A tryptophan, the second of an adjacent pair on a short helix, stood out at the site on this target, a DUF6504 family protein from Rhodobacterales. The binder was an 87-residue minibinder with three helices.

Target sequence: MPRPLLLWRPEPVTAPDTPRPPRTFRWRGRDWQASAQTGPERIAPEWWLDDPDWRSGPRDYWRVDTDRGERLWLFYAHGGATSSGWFCQGSFA

Starting binder sequence: QPELTEEEKEMNKIYYEALKEGIKEAEKAKKEAKGKSKKTKEKIVKKLKKNFKKIAKKIYKEYAKYTDLADAVFAYYMEYKEEILNQ

Predicted starting complex, target first:
Amino acid sequence: MPRPLLLWRPEPVTAPDTPRPPRTFRWRGRDWQASAQTGPERIAPEWWLDDPDWRSGPRDYWRVDTDRGERLWLFYAHGGATSSGWFCQGSFA
Amino acid sequence: QPELTEEEKEMNKIYYEALKEGIKEAEKAKKEAKGKSKKTKEKIVKKLKKNFKKIAKKIYKEYAKYTDLADAVFAYYMEYKEEILNQ
């Protein structure tokens, strides 16, 4: 059985502003290297209401295994009404 | 591990409680999918995705200030999707 995901509010990740998941990135003052990436799973606000309003834009969620042994939950925000970029929202225990 | 705020601790508590039923169904789906064709595994994964979507909708409606929590519940099926399709 997979372990529960630990969640926090999205935190910015320093990486190129592109939908391709970064091989290296900076987060929480540390440098990280991705060893494997699984995804994307695209989620948009109000996806369950069949509403075309993309105010915050879609998010592409990725599971990213790192060289530090942690598995991080990253997403690429396509922007919409907000800035685009990479974020980290949690970790797999 | 990242240190969580009190709000984030509450968010994780709600998230875990909401996932209990979804995890139970996902373990059944994983067992059912073992040894099946790729097409059958994909059908099982599609049904599982719908179940997690249903749970996420409940969270969104009940805990509107935690909209990211609903997204996290929905995305959690990705762990099982990978396991099912690769077994």
């Amino acid at each position: 059985m997979p372990r529960p995901l630990l969640l926090w509010r999205p935190e910015p990740v320093t990486a190129p502003d592109t939908p391709r998941p970064p091989r290296t990135f900076r987060w929480r003052g540390r440098d990280w290297q991705a060893s494997a990436q699984t995804g994307p799973e695209r989620i948009a606000p109000e996806w369950w209401l069949d509403d075309p309003d993309w105010r915050s834009g879609p998010r592409d969620y990725w599971r990213v295994d790192t060289d530090r042994g942690e598995r991080l939950w990253l997403f690429y925000a396509h922007g919409g009404a907000t800035s685009s970029g990479w974020f980290c929202q949690g970790s797999f225990a | 591990q990242p240190e969580l705020t009190e709000e984030e601790k509450e968010m994780n508590k709600i998230y875990y409680e909401a996932l209990k039923e979804g995890i139970k169904e996902a373990e059944k789906a994983k067992k059912e999918a073992k040894g099946k064709s790729k097409k059958t595994k994909e059908k099982i994964v599609k049904k599982l995705k719908k179940n997690f979507k249903k749970i996420a909708k409940k969270i969104y409606k009940e805990y509107a200030k935690y909209t990211d929590l609903a997204d996290a519940v929905f995305a959690y099926y990705m762990e099982y999707k990978e396991e099912i399709l690769n077994q």

All structures and binding outcomes here were computed by a model, not measured. Each variant carried replacements in the binder and was compared with the reference, the best design up to that point.

The first variant carried F74R in helix 3. The starting design had no reliable placement on the target, so F74 had no assignable partners. Taken on its own, F74R appeared neutral for predicted binding. Exchanging the ring for a positive charge left the placement unresolved.

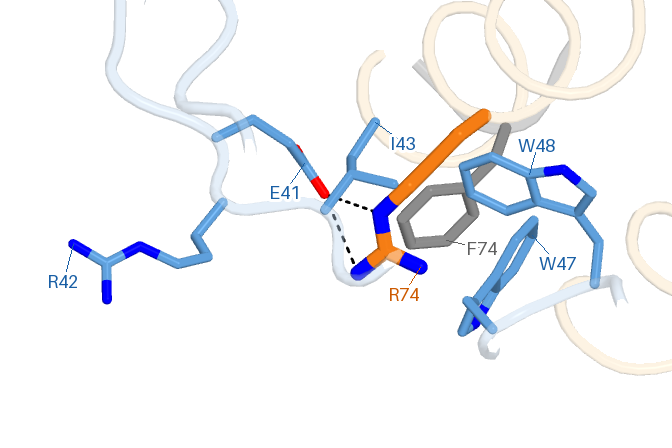
Binder replacement F74R, with the old side chain in gray, the new one in orange, and target residues including E41, I43 and W47 in blue. Throughout, dashed lines are the polar contacts of just the one model drawn; the text follows the consensus of the predictions, so the two can differ.

E8D and Y15F in helix 1 were combined with F74P, again without known contacts. The predicted binding verdict was steady. Proline usually strains a helix, but with neither design reliably docked, the tie said little about its cost.

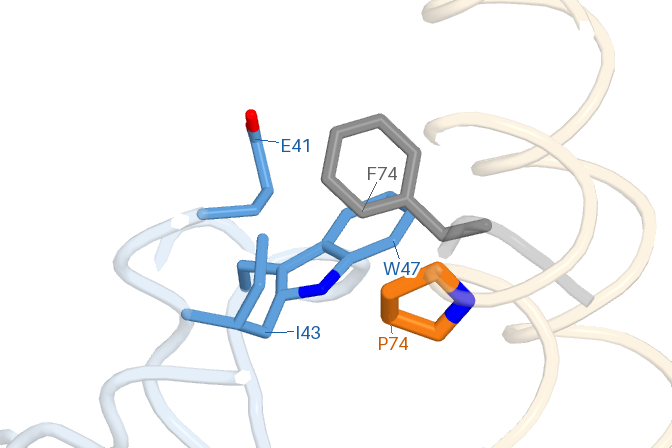
Binder replacement F74P with target E41, I43 and W47.

Y60W enlarged an aromatic residue in helix 2 whose partners were likewise unknown. Given this replacement, the model expected essentially unaltered binding. The larger ring brought no settled position on the target.

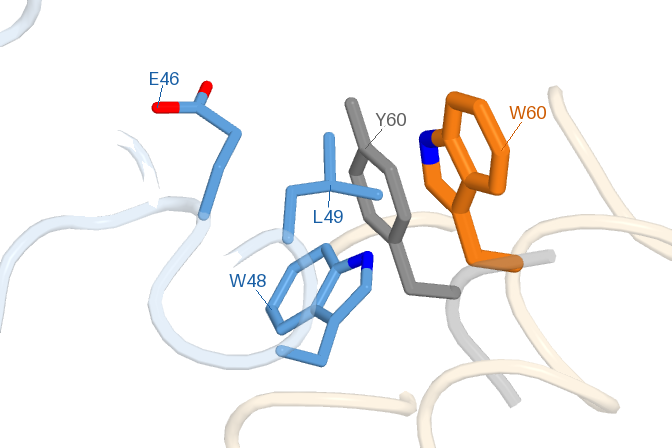
Binder replacement Y60W with target E46, W48 and L49.

E7R and E8K reversed two charges in helix 1, while Y76E put an acid in helix 3, all in the undocked starting design. Predicted engagement of the target waned. This variant had no trustworthy placement either, so contacts could not explain the decline.

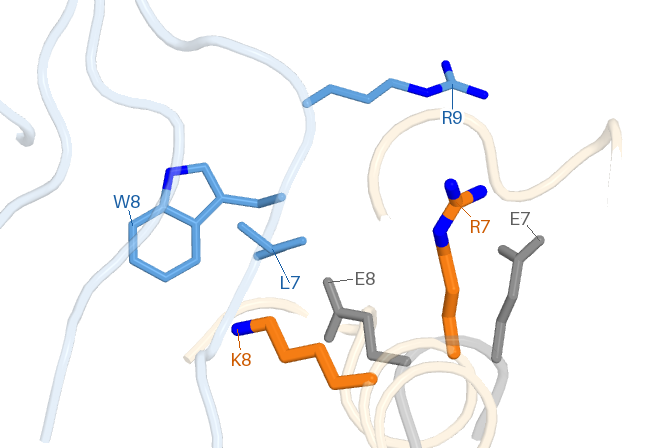
Binder replacements E8K and E7R with target L7, W8 and R9, the old binder laid onto the new pose.

P2F replaced a proline with no defined partners in the binder's N-terminal loop. By itself, it appeared to favor predicted binding strongly, and the variant became the reference. The binder now docked, with F2 nestled among target W8, W27, W32, E70, L72 and S91. The phenyl ring probably supplied an anchor in this largely aromatic, nonpolar pocket.

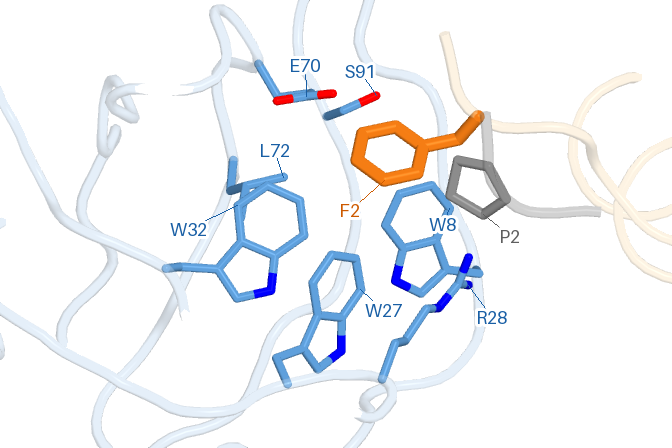
Binder replacement P2F with target W8, W27, W32 and L72.

With F2 carried forward, E82R reversed a helix 3 charge that had no consistent target contact. The computed verdict on binding was steady, and the reference stayed. The arginine only grazed target T38, and binder L4 lost contact with target W8. Position 82 seemed peripheral.

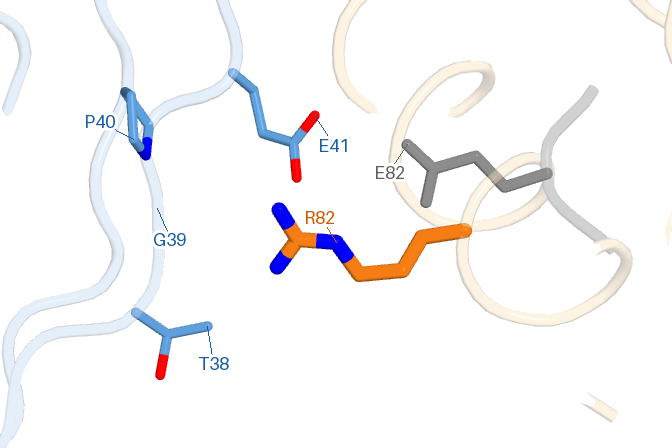
Binder replacement E82R with target T38 and E41.

M11R replaced a helix 1 methionine that rested against target L7. Given M11R, the model expected diminished binding. The arginine lay against target R9, bringing positive charges together, and neither it nor binder N12 retained the packing against target L7. Lost nonpolar contact was a likely cause, perhaps compounded by repulsion.

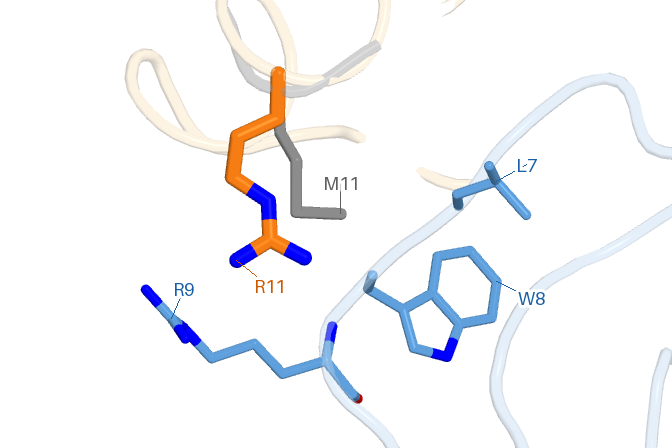
Binder replacement M11R with target L7, W8 and R9.

K65R changed a loop lysine that just brushed target R9. Modelled engagement persisted about unchanged. The arginine formed a backbone hydrogen bond with target R9, apparently worth little, and was not kept.

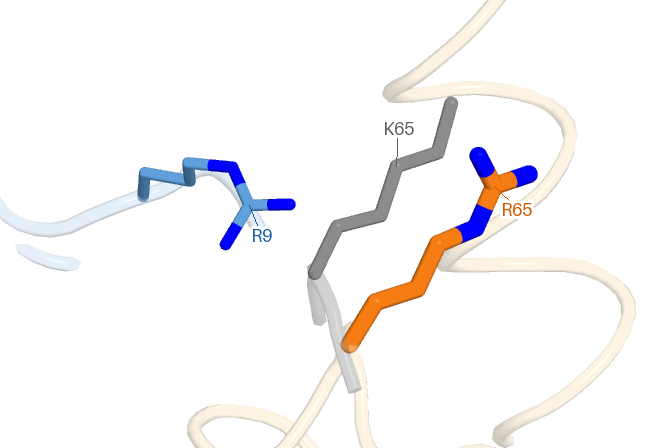
Binder replacement K65R with target R9.

Q1S at the N-terminus came with D71Y and A75M in helix 3. Binder Q1 had no stable partner, D71 touched target W48 and formed a salt bridge with target R59, and A75 lay against target W73. Taken together, the replacements appeared to favor predicted binding greatly, and this variant became the reference.

Binder S1 made a backbone hydrogen bond to target E70, Y71 spread across target I43, W48, R59 and Y61, and M75 reached target M1, R3 and P4 as well as W73. Elsewhere, binder E8 gained a salt bridge to target R28, M11 a contact with target R9, and Y76 a hydrogen bond to target R3, while contacts with target W32 and P2 were lost. Fuller packing by the larger side chains plausibly outweighed the surrendered salt bridge, though no single replacement could be credited.

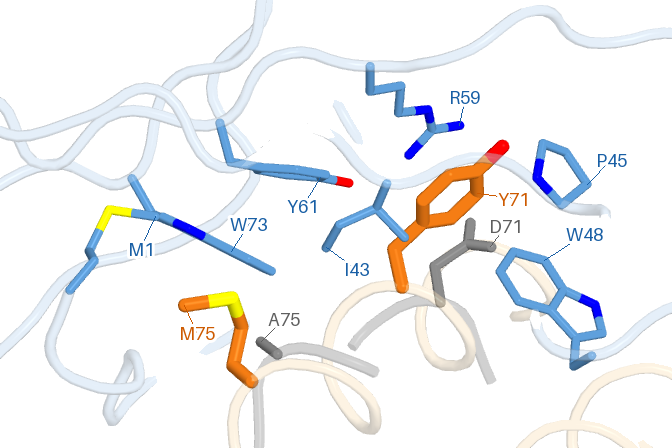
Binder replacements D71Y and A75M with target M1, I43, W48, R59, Y61 and W73.

N12Y, Y77L and E82L were made on this new reference. Binder N12 had touched target L7 and hydrogen-bonded to its backbone, Y77 had no lasting target contact, and E82 sat near the like-charged target E41. The predicted binding verdict was much worse, and the binder no longer docked reliably. Losing the asparagine's backbone bond to a bulky ring was a plausible cause, but the helix 3 replacements could have contributed.

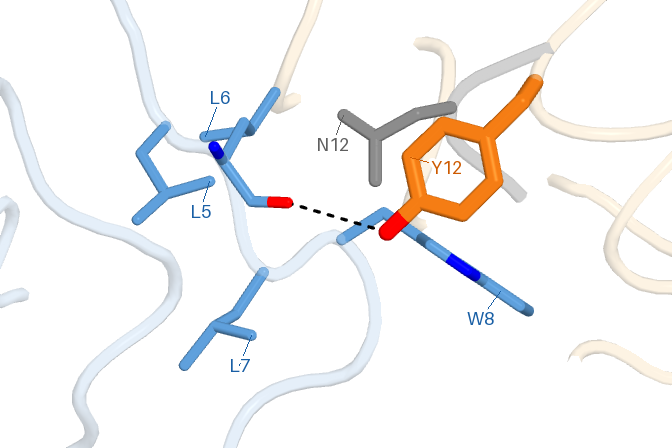
Binder replacement N12Y with target L5, L6, L7 and W8.

Another variant combined L4A, E8L and K57W. Binder L4 had leaned on target L6 and W8. E8 had touched target W8 and paired with R28, despite the nearby target E11, and K57 in helix 2 had paired with target D50. Given these replacements, the model expected sharply diminished binding. Binder A4 made no steady contact, L8 met target L6 and W8, and W57 met target W48 and L49. The bond from binder S1 to target E70 also disappeared, along with some helix 3 packing. The new nonpolar contacts apparently could not repay the loss of the salt bridges and the loop's hold.

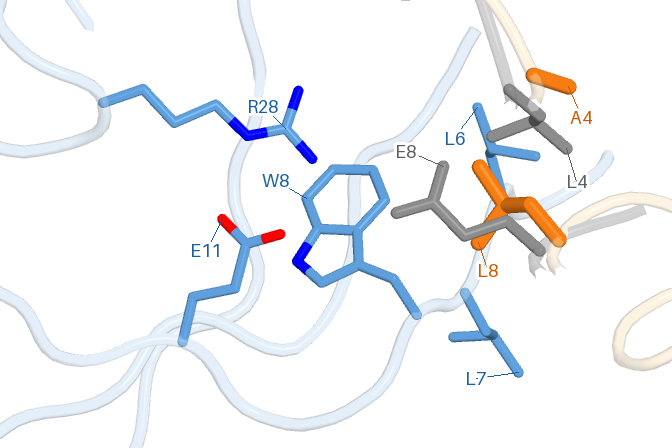
Binder replacements E8L and L4A with target L6, W8, E11 and R28.

D68N neutralized a helix 3 aspartate that touched target P10, formed a salt bridge with R59 and made a backbone hydrogen bond to Q89. Predicted engagement stayed about level, leaving the reference in place. The asparagine kept those partners, now hydrogen-bonding to target R59, although binder M11 and F74 lost contact with target R9 and E41, respectively. A neutral polar group seemed sufficient here.

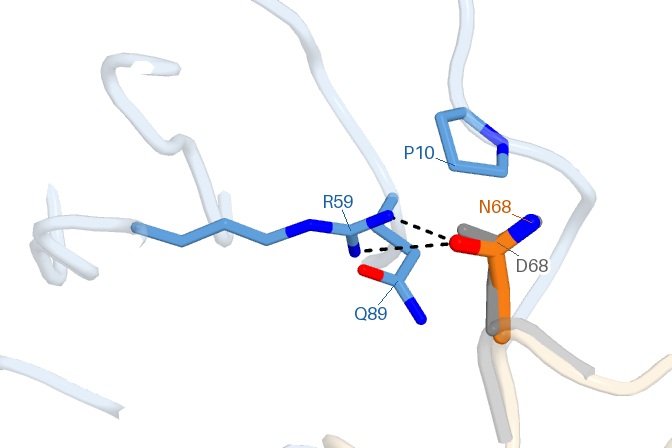
Binder replacement D68N with target P10, R59 and Q89.

E79K reversed a helix 3 charge that lay against target R3 in a salt bridge. Taken alone, it appeared neutral for computed binding and was not retained. The lysine still touched target R3 despite their like charges, perhaps because solvent screened this pair near the target's terminus.

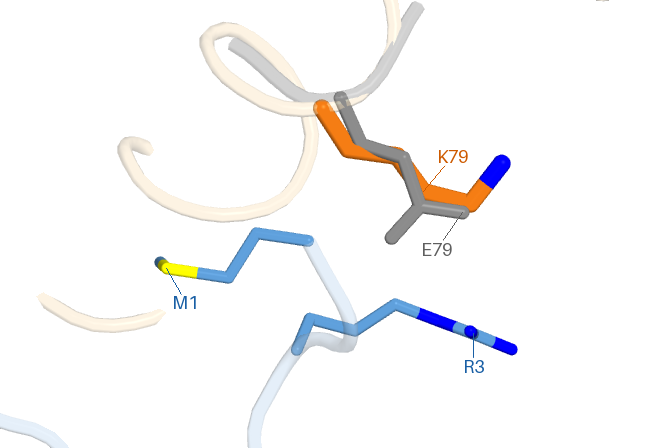
Binder replacement E79K with target M1 and R3.

E8D, M11E and K57I altered the binder's salt-bridge partners for target R28 and D50, plus the methionine covering target L7, W8 and R9. The verdict on predicted binding was far worse. Binder D8 kept only target W8, binder E11 formed a salt bridge with target R9, and I57 touched target W48. Binder F2 and Y71 also gained contacts. These gains probably failed to offset the lost methionine packing and both original salt bridges, though the individual costs could not be separated.

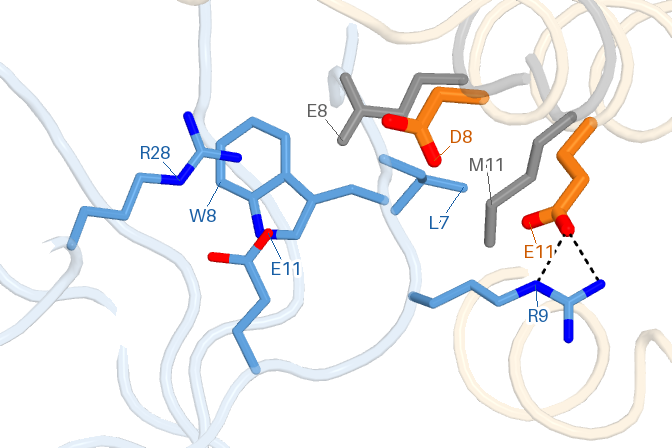
Binder replacements E8D and M11E with target L7, W8, R9 and R28.

E7D shortened a helix 1 acid paired with target R9. Given E7D, the model expected much the same binding, and the reference stood. The salt bridge survived, suggesting that either length could serve.

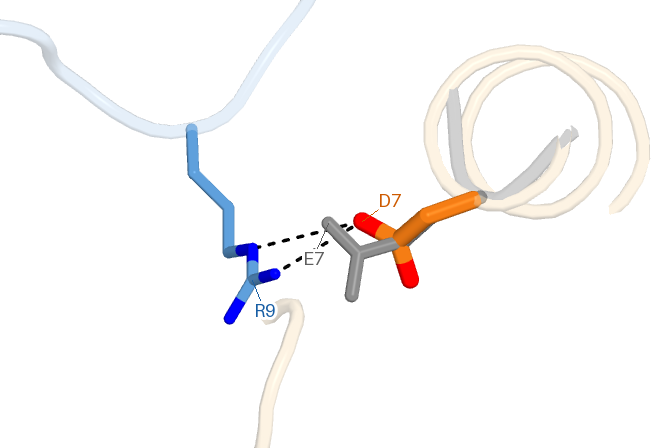
Binder replacement E7D with target R9.

K49R in helix 2 accompanied Y71K and Y76K. Binder K49 had skimmed target W47, Y71 had covered target I43, W48, R59 and Y61, and Y76 had lain against target R3 with a hydrogen bond. Modelled engagement waned steeply. Binder R49 still only skimmed target W47, K71 met target W54 and the like-charged R59, and K76 hardly reached target R3. Binder M75 picked up target I43 and Y61, but binder S1, L4 and E8 each lost an interaction. Trading aromatic rings for positive charges beside target arginines was the likely problem.

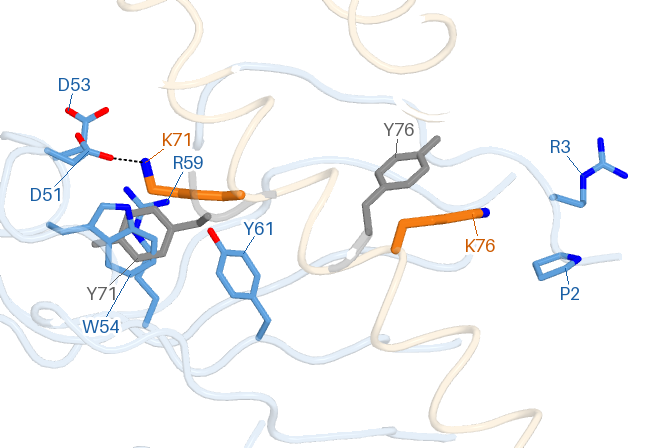
Binder replacements Y71K and Y76K with target R3, W54, R59 and Y61.

The best design overall carried Q1S, P2F, D71Y and A75M. It had a confidently modelled interface and far better predicted binding than the start.

Final binder sequence: SFELTEEEKEMNKIYYEALKEGIKEAEKAKKEAKGKSKKTKEKIVKKLKKNFKKIAKKIYKEYAKYTDLAYAVFMYYMEYKEEILNQ

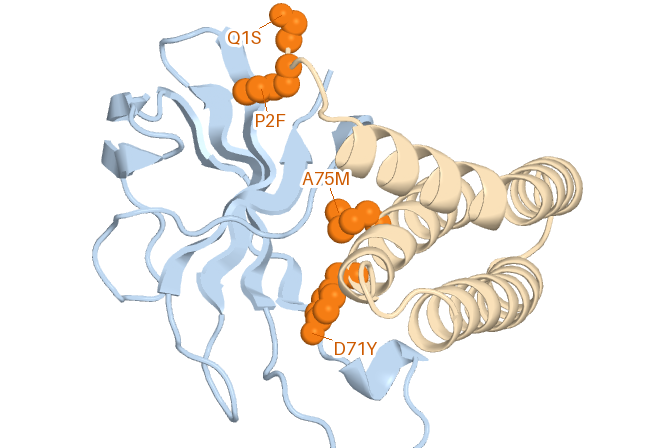
The whole final complex, with the target in pale blue, the binder in pale orange and side chains that differ from the start as orange spheres.

The predictions favored, most clearly, a phenylalanine at binder position 2, in the pocket lined by target W8, W27 and L72. As a group, they also favored serine at 1, tyrosine at 71 against target I43, W48 and Y61, and methionine at 75 against target W73. Methionine at binder position 11 suited target L7, while binder K53, A56, Y60 and F74 covered the tryptophan pair, target W47 and W48. Combined replacements suggested, less directly, keeping binder L4 and Y76, the backbone-bonding N12, and the salt bridges from E8 and K57.

Binder positions 7, 65 and 68 tolerated conservative replacements, and 79 and 82 tolerated charge reversal, all without predicted gain. The predictions favored avoiding charge at binder position 11, lysines in place of the tyrosines at 71 and 76, and new nonpolar contacts bought at the expense of the salt bridges to target R28 and D50.